# Fitting an antibody to a helical patch on a bacterial integrase

Our target is a site-specific integrase from Acinetobacter baumannii, or possibly just one domain of it. The site is a mostly helical surface that mixes tyrosines, aliphatic side chains and polar groups, and our binder is an antibody Fv.

Here is the target: MLDREILLKKWLDEYLLANKSNETIYTLKNSLNLFFEYTNLALEEIEASDIRTFIAYRAQNGVGVSPLKKNISAIRTFFHYLTKEKLI

And the starting antibody: VH: QVQLVQSGAEVKKPGASVKVSCKAFGYTFGDLMMHWVRQAPGQGLEWVGWINLNSGETNYAQKFQGRVTMTRDTSISTAYMELSRLRSDDTAVYYCARQYGDRSNEIIWGQGTMVTVSS VL: DIQMTQSPSSVSASVGDRVTIACRASESILFSVNWYQQRPGKAPQLLIYAADYRPSGVPSRFSGSGSGTDFTLTINSLQPEDFATYYCQQGFDQPQTFGGGTKLEIK

The predicted pose of the binder on its target:
């Protein structure tokens, strides 16, 4: 069973080891936490359409352009990591 | 089911103010935006702004800045839009609209409130 | 502000026809476009969100497509009840803005 919180922490630890700023790590973490609050799908069940519906949901709630772009980027980067590391 | 019910039609003179209400039925008022959109007779849709129903934070289109005030009363699940210094070109149907519920991308609209401004 | 340019402004078509309505944003809005149907004397109703997502209860003859700046609404096999005005709307940035509308007349 894939634990979303464990894998998120594993991914963020890569940034810490690469000496990325606390601001960078917080932004990535916040974006993924918001997405995980939106959906209960398992990581292997999440598709691009689920990311799009999440972004549409946030836009309808008044979230501005810059945060929306950061959300998309963070989520896509996380799933790229999972795929590259063969964790999904 | 969520239903949005707006106050009745208003006839006003230039220079007056109007306050339209939009009452939500069927579930929690929530941390969701209430949008206000207007439509002049025979014309398209024009966004007026939104109010965050939980915090009271607002965002108005520049055209209405200084003339519109949006408020809400969470105890009665009601949002308000007040437009001051009315002109004849403010004659329109005013709609409230919001997301159906938490985590939903469905949008529901009120029935509209006709505001007529005539001398 | 992001302008939404909608075309055509009106169209006449027959039952069974395929109709396509275009909407262009003045800058990229990714996929953040909604389409609304408004029947005469009624409030608008959501038809499509996130460019191509169809809410429950919307007939499958309605479809949306596009990303970035260019978006379309397609009605396959037009029905008599589809007589209405159609609006696109960007929800990507504030102020939210609508296209000018397309009045669909059925002949």

Every structure and every gain or loss in binding here is computed, and none is confirmed by measurement. Numbering runs sequentially along each chain; antibody residues carry VH or VL, and unlabelled residues are the target's.

At the start, CDR-H3 meets Glu37, Tyr38 and Tyr57, and VH also reaches Gln60, Asn61 and Gly62. VL covers Arg52, Thr53 and Ile55 and extends to Val65 and its neighbours. Each design is built on the best one so far, which we'll call the template.

## VH R103M and VL F31Y

With VH R103M and VL F31Y, the design is predicted to underperform the template. In CDR-H3, VH Arg103 hydrogen-bonds to the Glu37 backbone, leans on Tyr38 and bonds to Tyr57 through its own backbone. In CDR-L1, VL Phe31 rests against Arg52, Ile55 and Ile72. The mutant cannot be placed reliably, and we can't divide the blame.

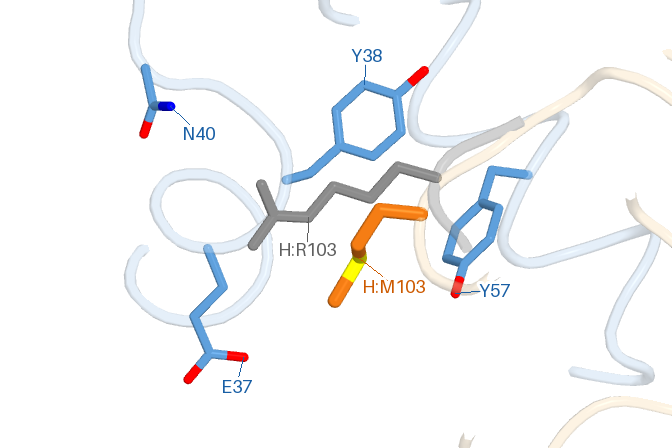
VH R103M beside target Glu37, Tyr38, Asn40 and Tyr57, with the old side chain gray, the new one orange and the target residues blue. The close-ups each come from a single predicted structure, whose polar contacts are dashed; a bond that most other predictions lack is treated as absent in the text.

## VL G91I

The predicted affinity conferred by VL G91I exceeds the template's. Glycine at this CDR-L3 position only grazes Ala59, whereas isoleucine lies against Ala56, Ala59 and Gln60. It probably fills space above the small alanines, outweighing the contact VL Phe92 loses with Leu68. We carry it forward.

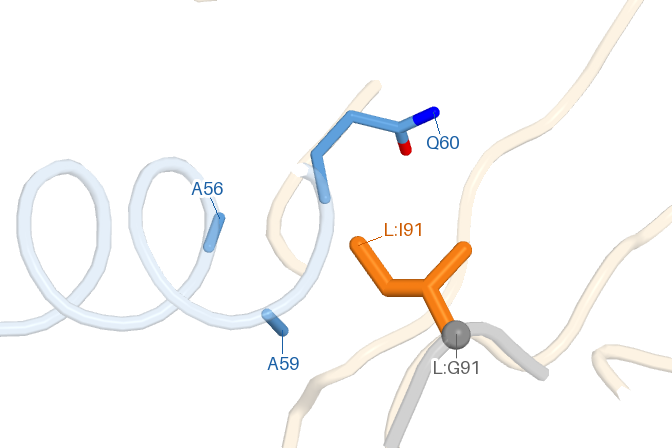
VL G91I with target Ala56, Ala59 and Gln60.

## VH R103D

The antibody with VH R103D is expected to bind far less avidly than the template. No dependable arrangement replaces the arginine's contacts with Glu37, Tyr38 and Tyr57. Aspartate reverses the charge near acidic Glu37, so repulsion is a reasonable guess.

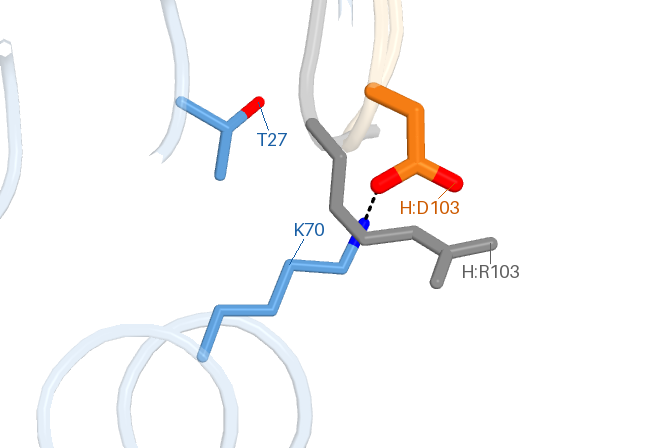
VH R103D with target Thr27 and Lys70, the old binder superimposed on the new pose.

## VH Q99N

Here's what VH Q99N does: it raises predicted affinity. The CDR-H3 glutamine touches Tyr57 and Gln60 and hydrogen-bonds to Asn61. Asparagine, a methylene shorter, keeps the bond and gives up the packing, while VH Leu32 now reaches Tyr57. Perhaps the smaller amide lets its neighbours settle closer. This becomes the template.

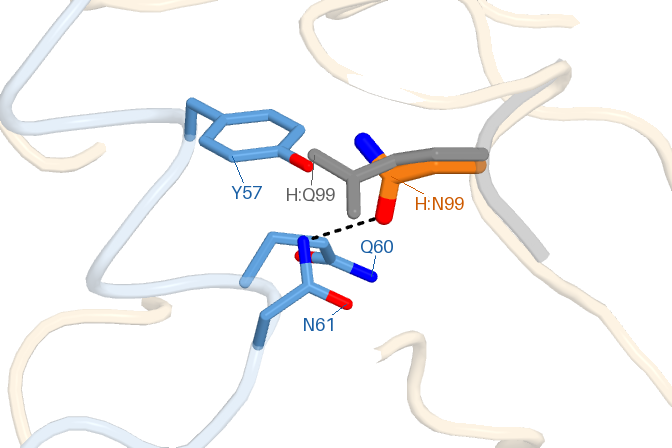
VH Q99N with target Tyr57, Gln60 and Asn61.

## VH R103L and VL D52Q

Pair VH R103L with VL D52Q, and the prediction falls below the template's. Leucine contacts Tyr38 and Tyr57 but forfeits the bond to Glu37. In CDR-L2, the salt bridge from VL Asp52 to Arg52 becomes a hydrogen bond, and VL Ala50 leaves that arginine. New contacts from VL Asn34 and VL Tyr53 apparently don't compensate, though either mutation could be responsible.

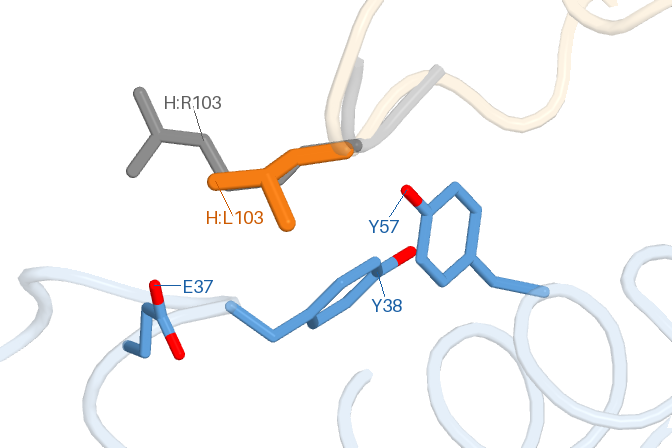
VH R103L with target Glu37, Tyr38 and Tyr57.

## VH D102I

The modelled affinity with VH D102I trails the template's. The CDR-H3 aspartate hydrogen-bonds to Tyr57; isoleucine has no polar side-chain group and merely brushes it, which may explain the drop. VH Asn105 also loses its bond to the Tyr57 backbone.

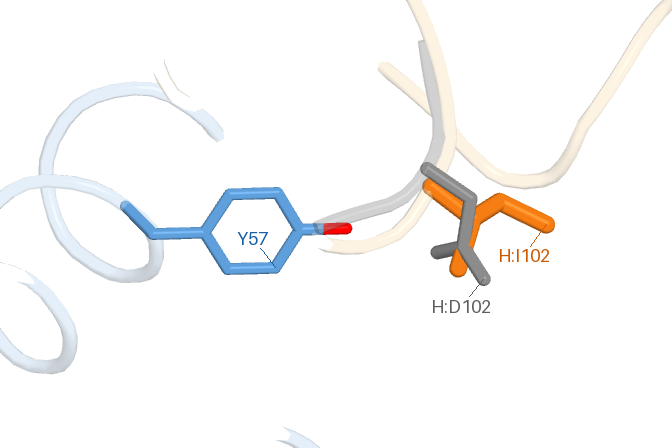
VH D102I with target Tyr57.

## VH H35Y and VH G101F

With VH H35Y and VH G101F, we expect much weaker binding than the template's. VH His35, in CDR-H1, sits against Gln60 and bonds to its backbone, while VH Gly101, in CDR-H3, skims Tyr57. Both replacements are bulkier, so crowding is plausible, but we have no trustworthy complex to inspect.

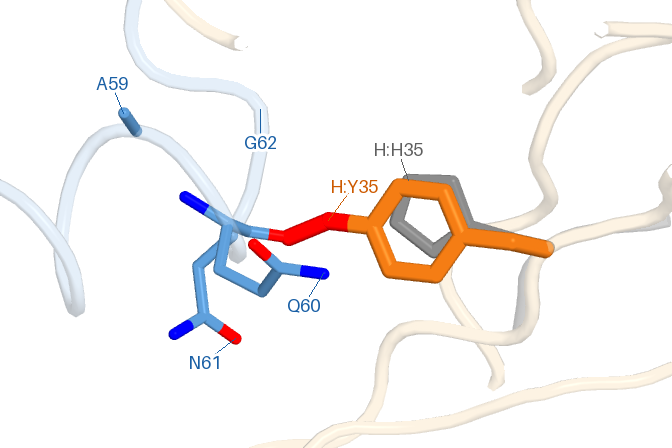
VH H35Y with target Ala59, Gln60, Asn61 and Gly62.

## VH R103L and VL I91F

The combination of VH R103L and VL I91F is predicted to underperform the template by a wide margin. Leucine cannot supply arginine's side-chain bond to Glu37, and a rigid ring may not fit where isoleucine meets Ala56, Ala59 and Gln60. With the binding geometry uncertain, both explanations remain conjecture.

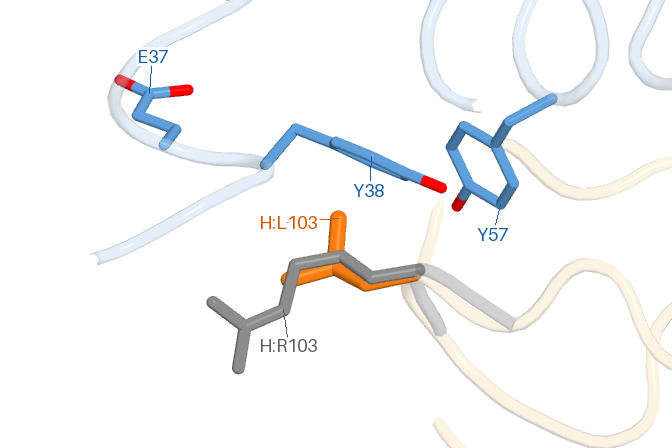
VH R103L among target Glu37, Tyr38 and Tyr57.

## VH G101I and VL L30I

The computed affinity conferred by VH G101I and VL L30I falls far short of the template's. VH Gly101 hardly meets Tyr57, and VL Leu30, in CDR-L1, hardly meets Ile72, so contacts don't explain this, and the mutant finds no convincing placement. Both designs replacing this glycine fare badly, suggesting the loop needs its smallness or flexibility, although neither tests it alone.

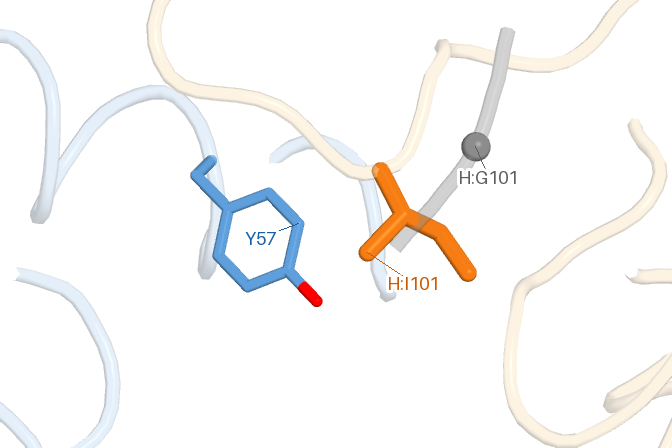
VH G101I with target Tyr57.

## VL Y49Q

What does VL Y49Q do? It sharply lowers predicted affinity. This framework tyrosine rests on Thr53, whereas glutamine touches Ala56 instead. Over in CDR-H3, VH Asn99 loses its hydrogen bond to Asn61, and VH Asp102 and VH Arg103 lose theirs to Tyr57. The ring may therefore help position both chains.

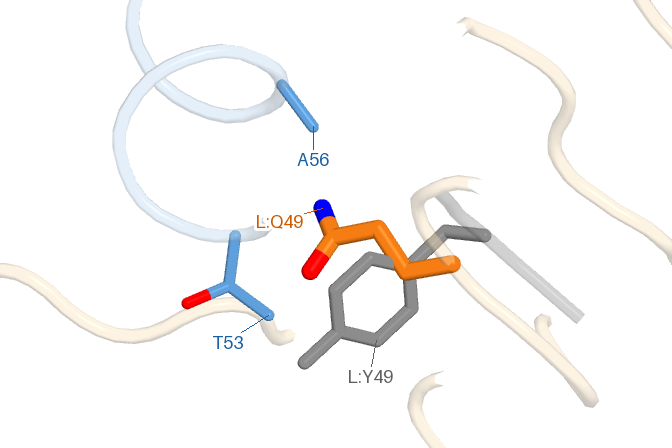
VL Y49Q with target Thr53 and Ala56.

## VH M33V and VH R103Y

With VH M33V and VH R103Y, the design is predicted to outperform the template. In CDR-H1, valine preserves methionine's packing and backbone bond with Asn61. Tyrosine gives up the hydrogen bond to Glu37 but lies against Glu37, Tyr38 and Tyr57, keeping its backbone bond to the last. A ring plausibly suits this aromatic corner.

Elsewhere, VL Asn34 bonds to Gln60 and VL Gln96 to the Ala59 backbone. VH Asp102 loses its bond to Tyr57, while VL Ala50 parts from Arg52 and VL Ile91 from Ala56. We can't credit either mutation alone, and both go forward.

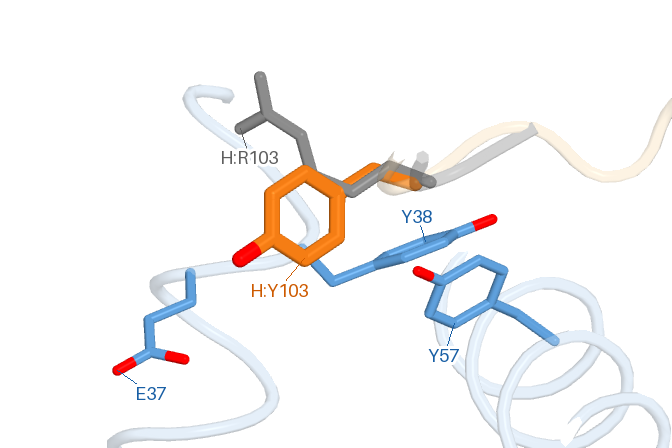
VH R103Y with target Glu37, Tyr38 and Tyr57.

## VH D102F

The predicted affinity with VH D102F roughly equals the template's. Aspartate and phenylalanine alike only graze Tyr57, and VH Asn105 loses its hold on that residue at no evident cost. Unlike in the isoleucine design, the aspartate now has no hydrogen bond to surrender, which may explain the tolerance. We keep the aspartate.

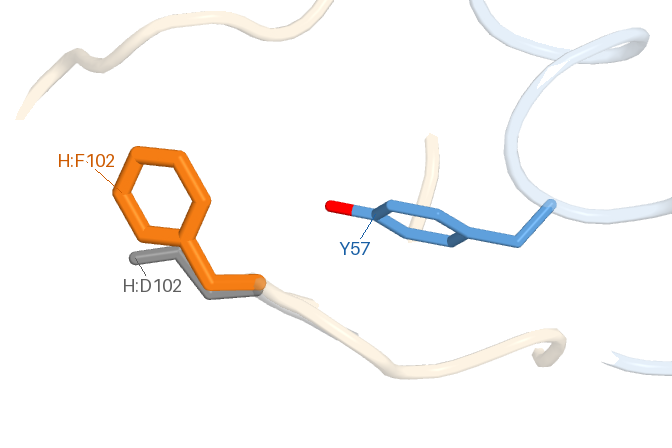
VH D102F with target Tyr57.

## VH L32F and VH Y103L

The antibody with VH L32F and VH Y103L is expected to bind much less tightly than the template. VH Leu32, in CDR-H1, nestles against Tyr57, but the larger phenylalanine only brushes Tyr57 and Asn61. VH Leu103 holds both target tyrosines and lets go of Glu37, and VH Asn105 loses its bond to Tyr57. Poorer packing is a likely cause, with each mutation's share unknown.

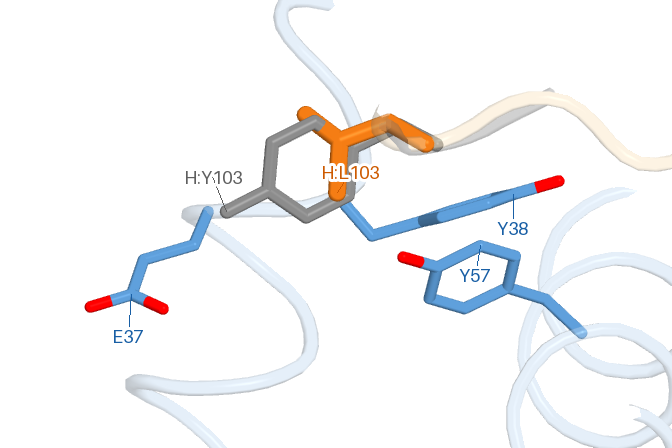
VH Y103L with target Glu37, Tyr38 and Tyr57.

## VH Y103S

Here's what VH Y103S does: it leaves predicted affinity about the same. Serine retains the Tyr38 contact and the backbone bond to Tyr57, although the Glu37 contact goes, as does the bond from VH Asn105 to Tyr57. So the ring seems dispensable, which cautions us against crediting it for the earlier gain. The template keeps tyrosine.

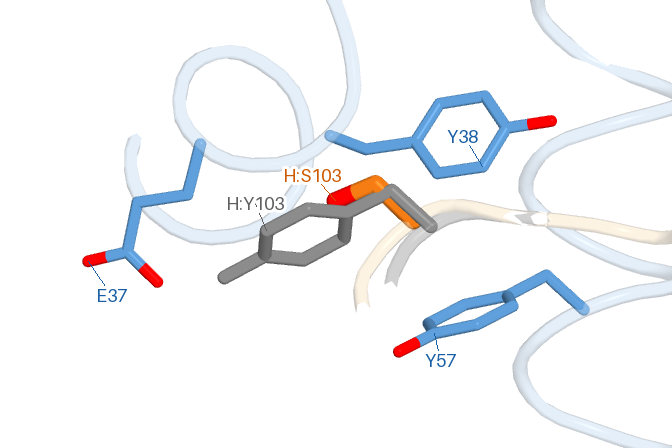
VH Y103S with target Glu37, Tyr38 and Tyr57.

## VH V33L

Set against the template, VH V33L is predicted to do worse. Leucine still touches Asn61 but lacks the backbone bond that valine and methionine both make. The bonds from VL Asn34 to Gln60 and VL Gln96 to Ala59 also disappear. Branching farther from the backbone may nudge the antibody out of position.

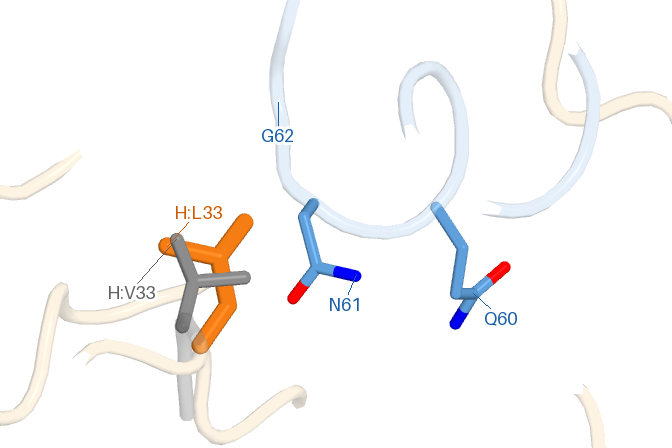
VH V33L with target Gln60, Asn61 and Gly62.

## VL S32L and VL Y53E

The computed affinity conferred by VL S32L and VL Y53E surpasses the template's. In CDR-L1, serine has no lasting contact, while leucine covers hydrophobic Ile55, Ala56 and Ala59. In CDR-L2, glutamate keeps tyrosine's contact with Thr53 but loses Ser49 and Arg52, with no salt bridge appearing. VH Asn105 also releases Tyr57. The added hydrophobic burial could outweigh those losses, but the mutations aren't tested separately. We keep both.

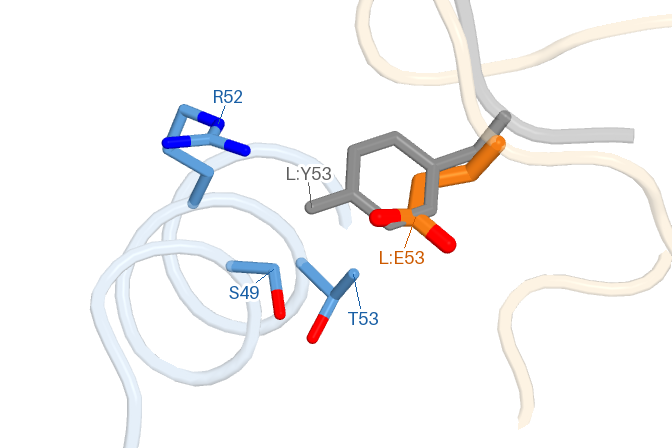
VL Y53E with target Ser49, Arg52 and Thr53.

## What this target wants

The best design carries VH M33V, Q99N and R103Y with VL S32L, Y53E and G91I. It is predicted to bind far better than the start, through a confidently modelled interface.

Here is its sequence: VH: QVQLVQSGAEVKKPGASVKVSCKAFGYTFGDLVMHWVRQAPGQGLEWVGWINLNSGETNYAQKFQGRVTMTRDTSISTAYMELSRLRSDDTAVYYCARNYGDYSNEIIWGQGTMVTVSS VL: DIQMTQSPSSVSASVGDRVTIACRASESILFLVNWYQQRPGKAPQLLIYAADERPSGVPSRFSGSGSGTDFTLTINSLQPEDFATYYCQQIFDQPQTFGGGTKLEIK

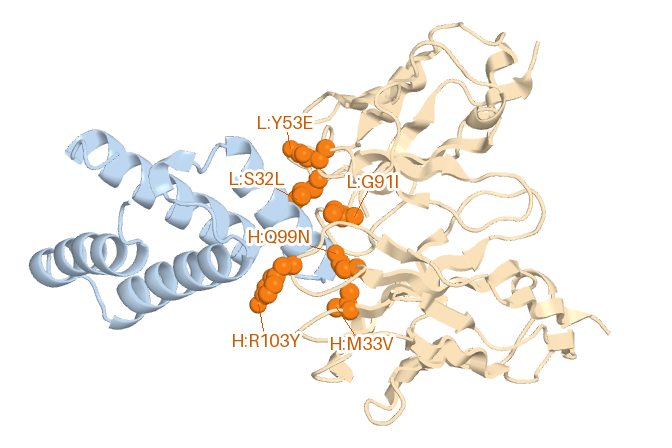
The whole final complex, with the target pale blue, the binder pale orange and side chains that differ from the start as orange spheres.

The predictions favor aliphatic side chains at VL 32 and VL 91, covering the helix face around Ile55, Ala56 and Ala59. Beside that patch, they favor hydrogen bonds to Gln60 and Asn61, supplied by VH His35, VL Asn34, the short amide of VH Asn99 and the backbone of compact VH Val33. They also favor keeping VL Tyr49 on Thr53 and, less certainly, VH Leu32 on Tyr57. At VH 103, either tyrosine or serine serves, touching Tyr38 while its backbone bonds to Tyr57.

They argue against aspartate at VH 103, leucine at VH 33, glutamine at VL 49, and isoleucine in place of a hydrogen-bonded VH Asp102. Bulk at VH 101 and larger rings at VH 32, VH 35 or VL 91 look risky too, though that evidence comes only from paired mutations.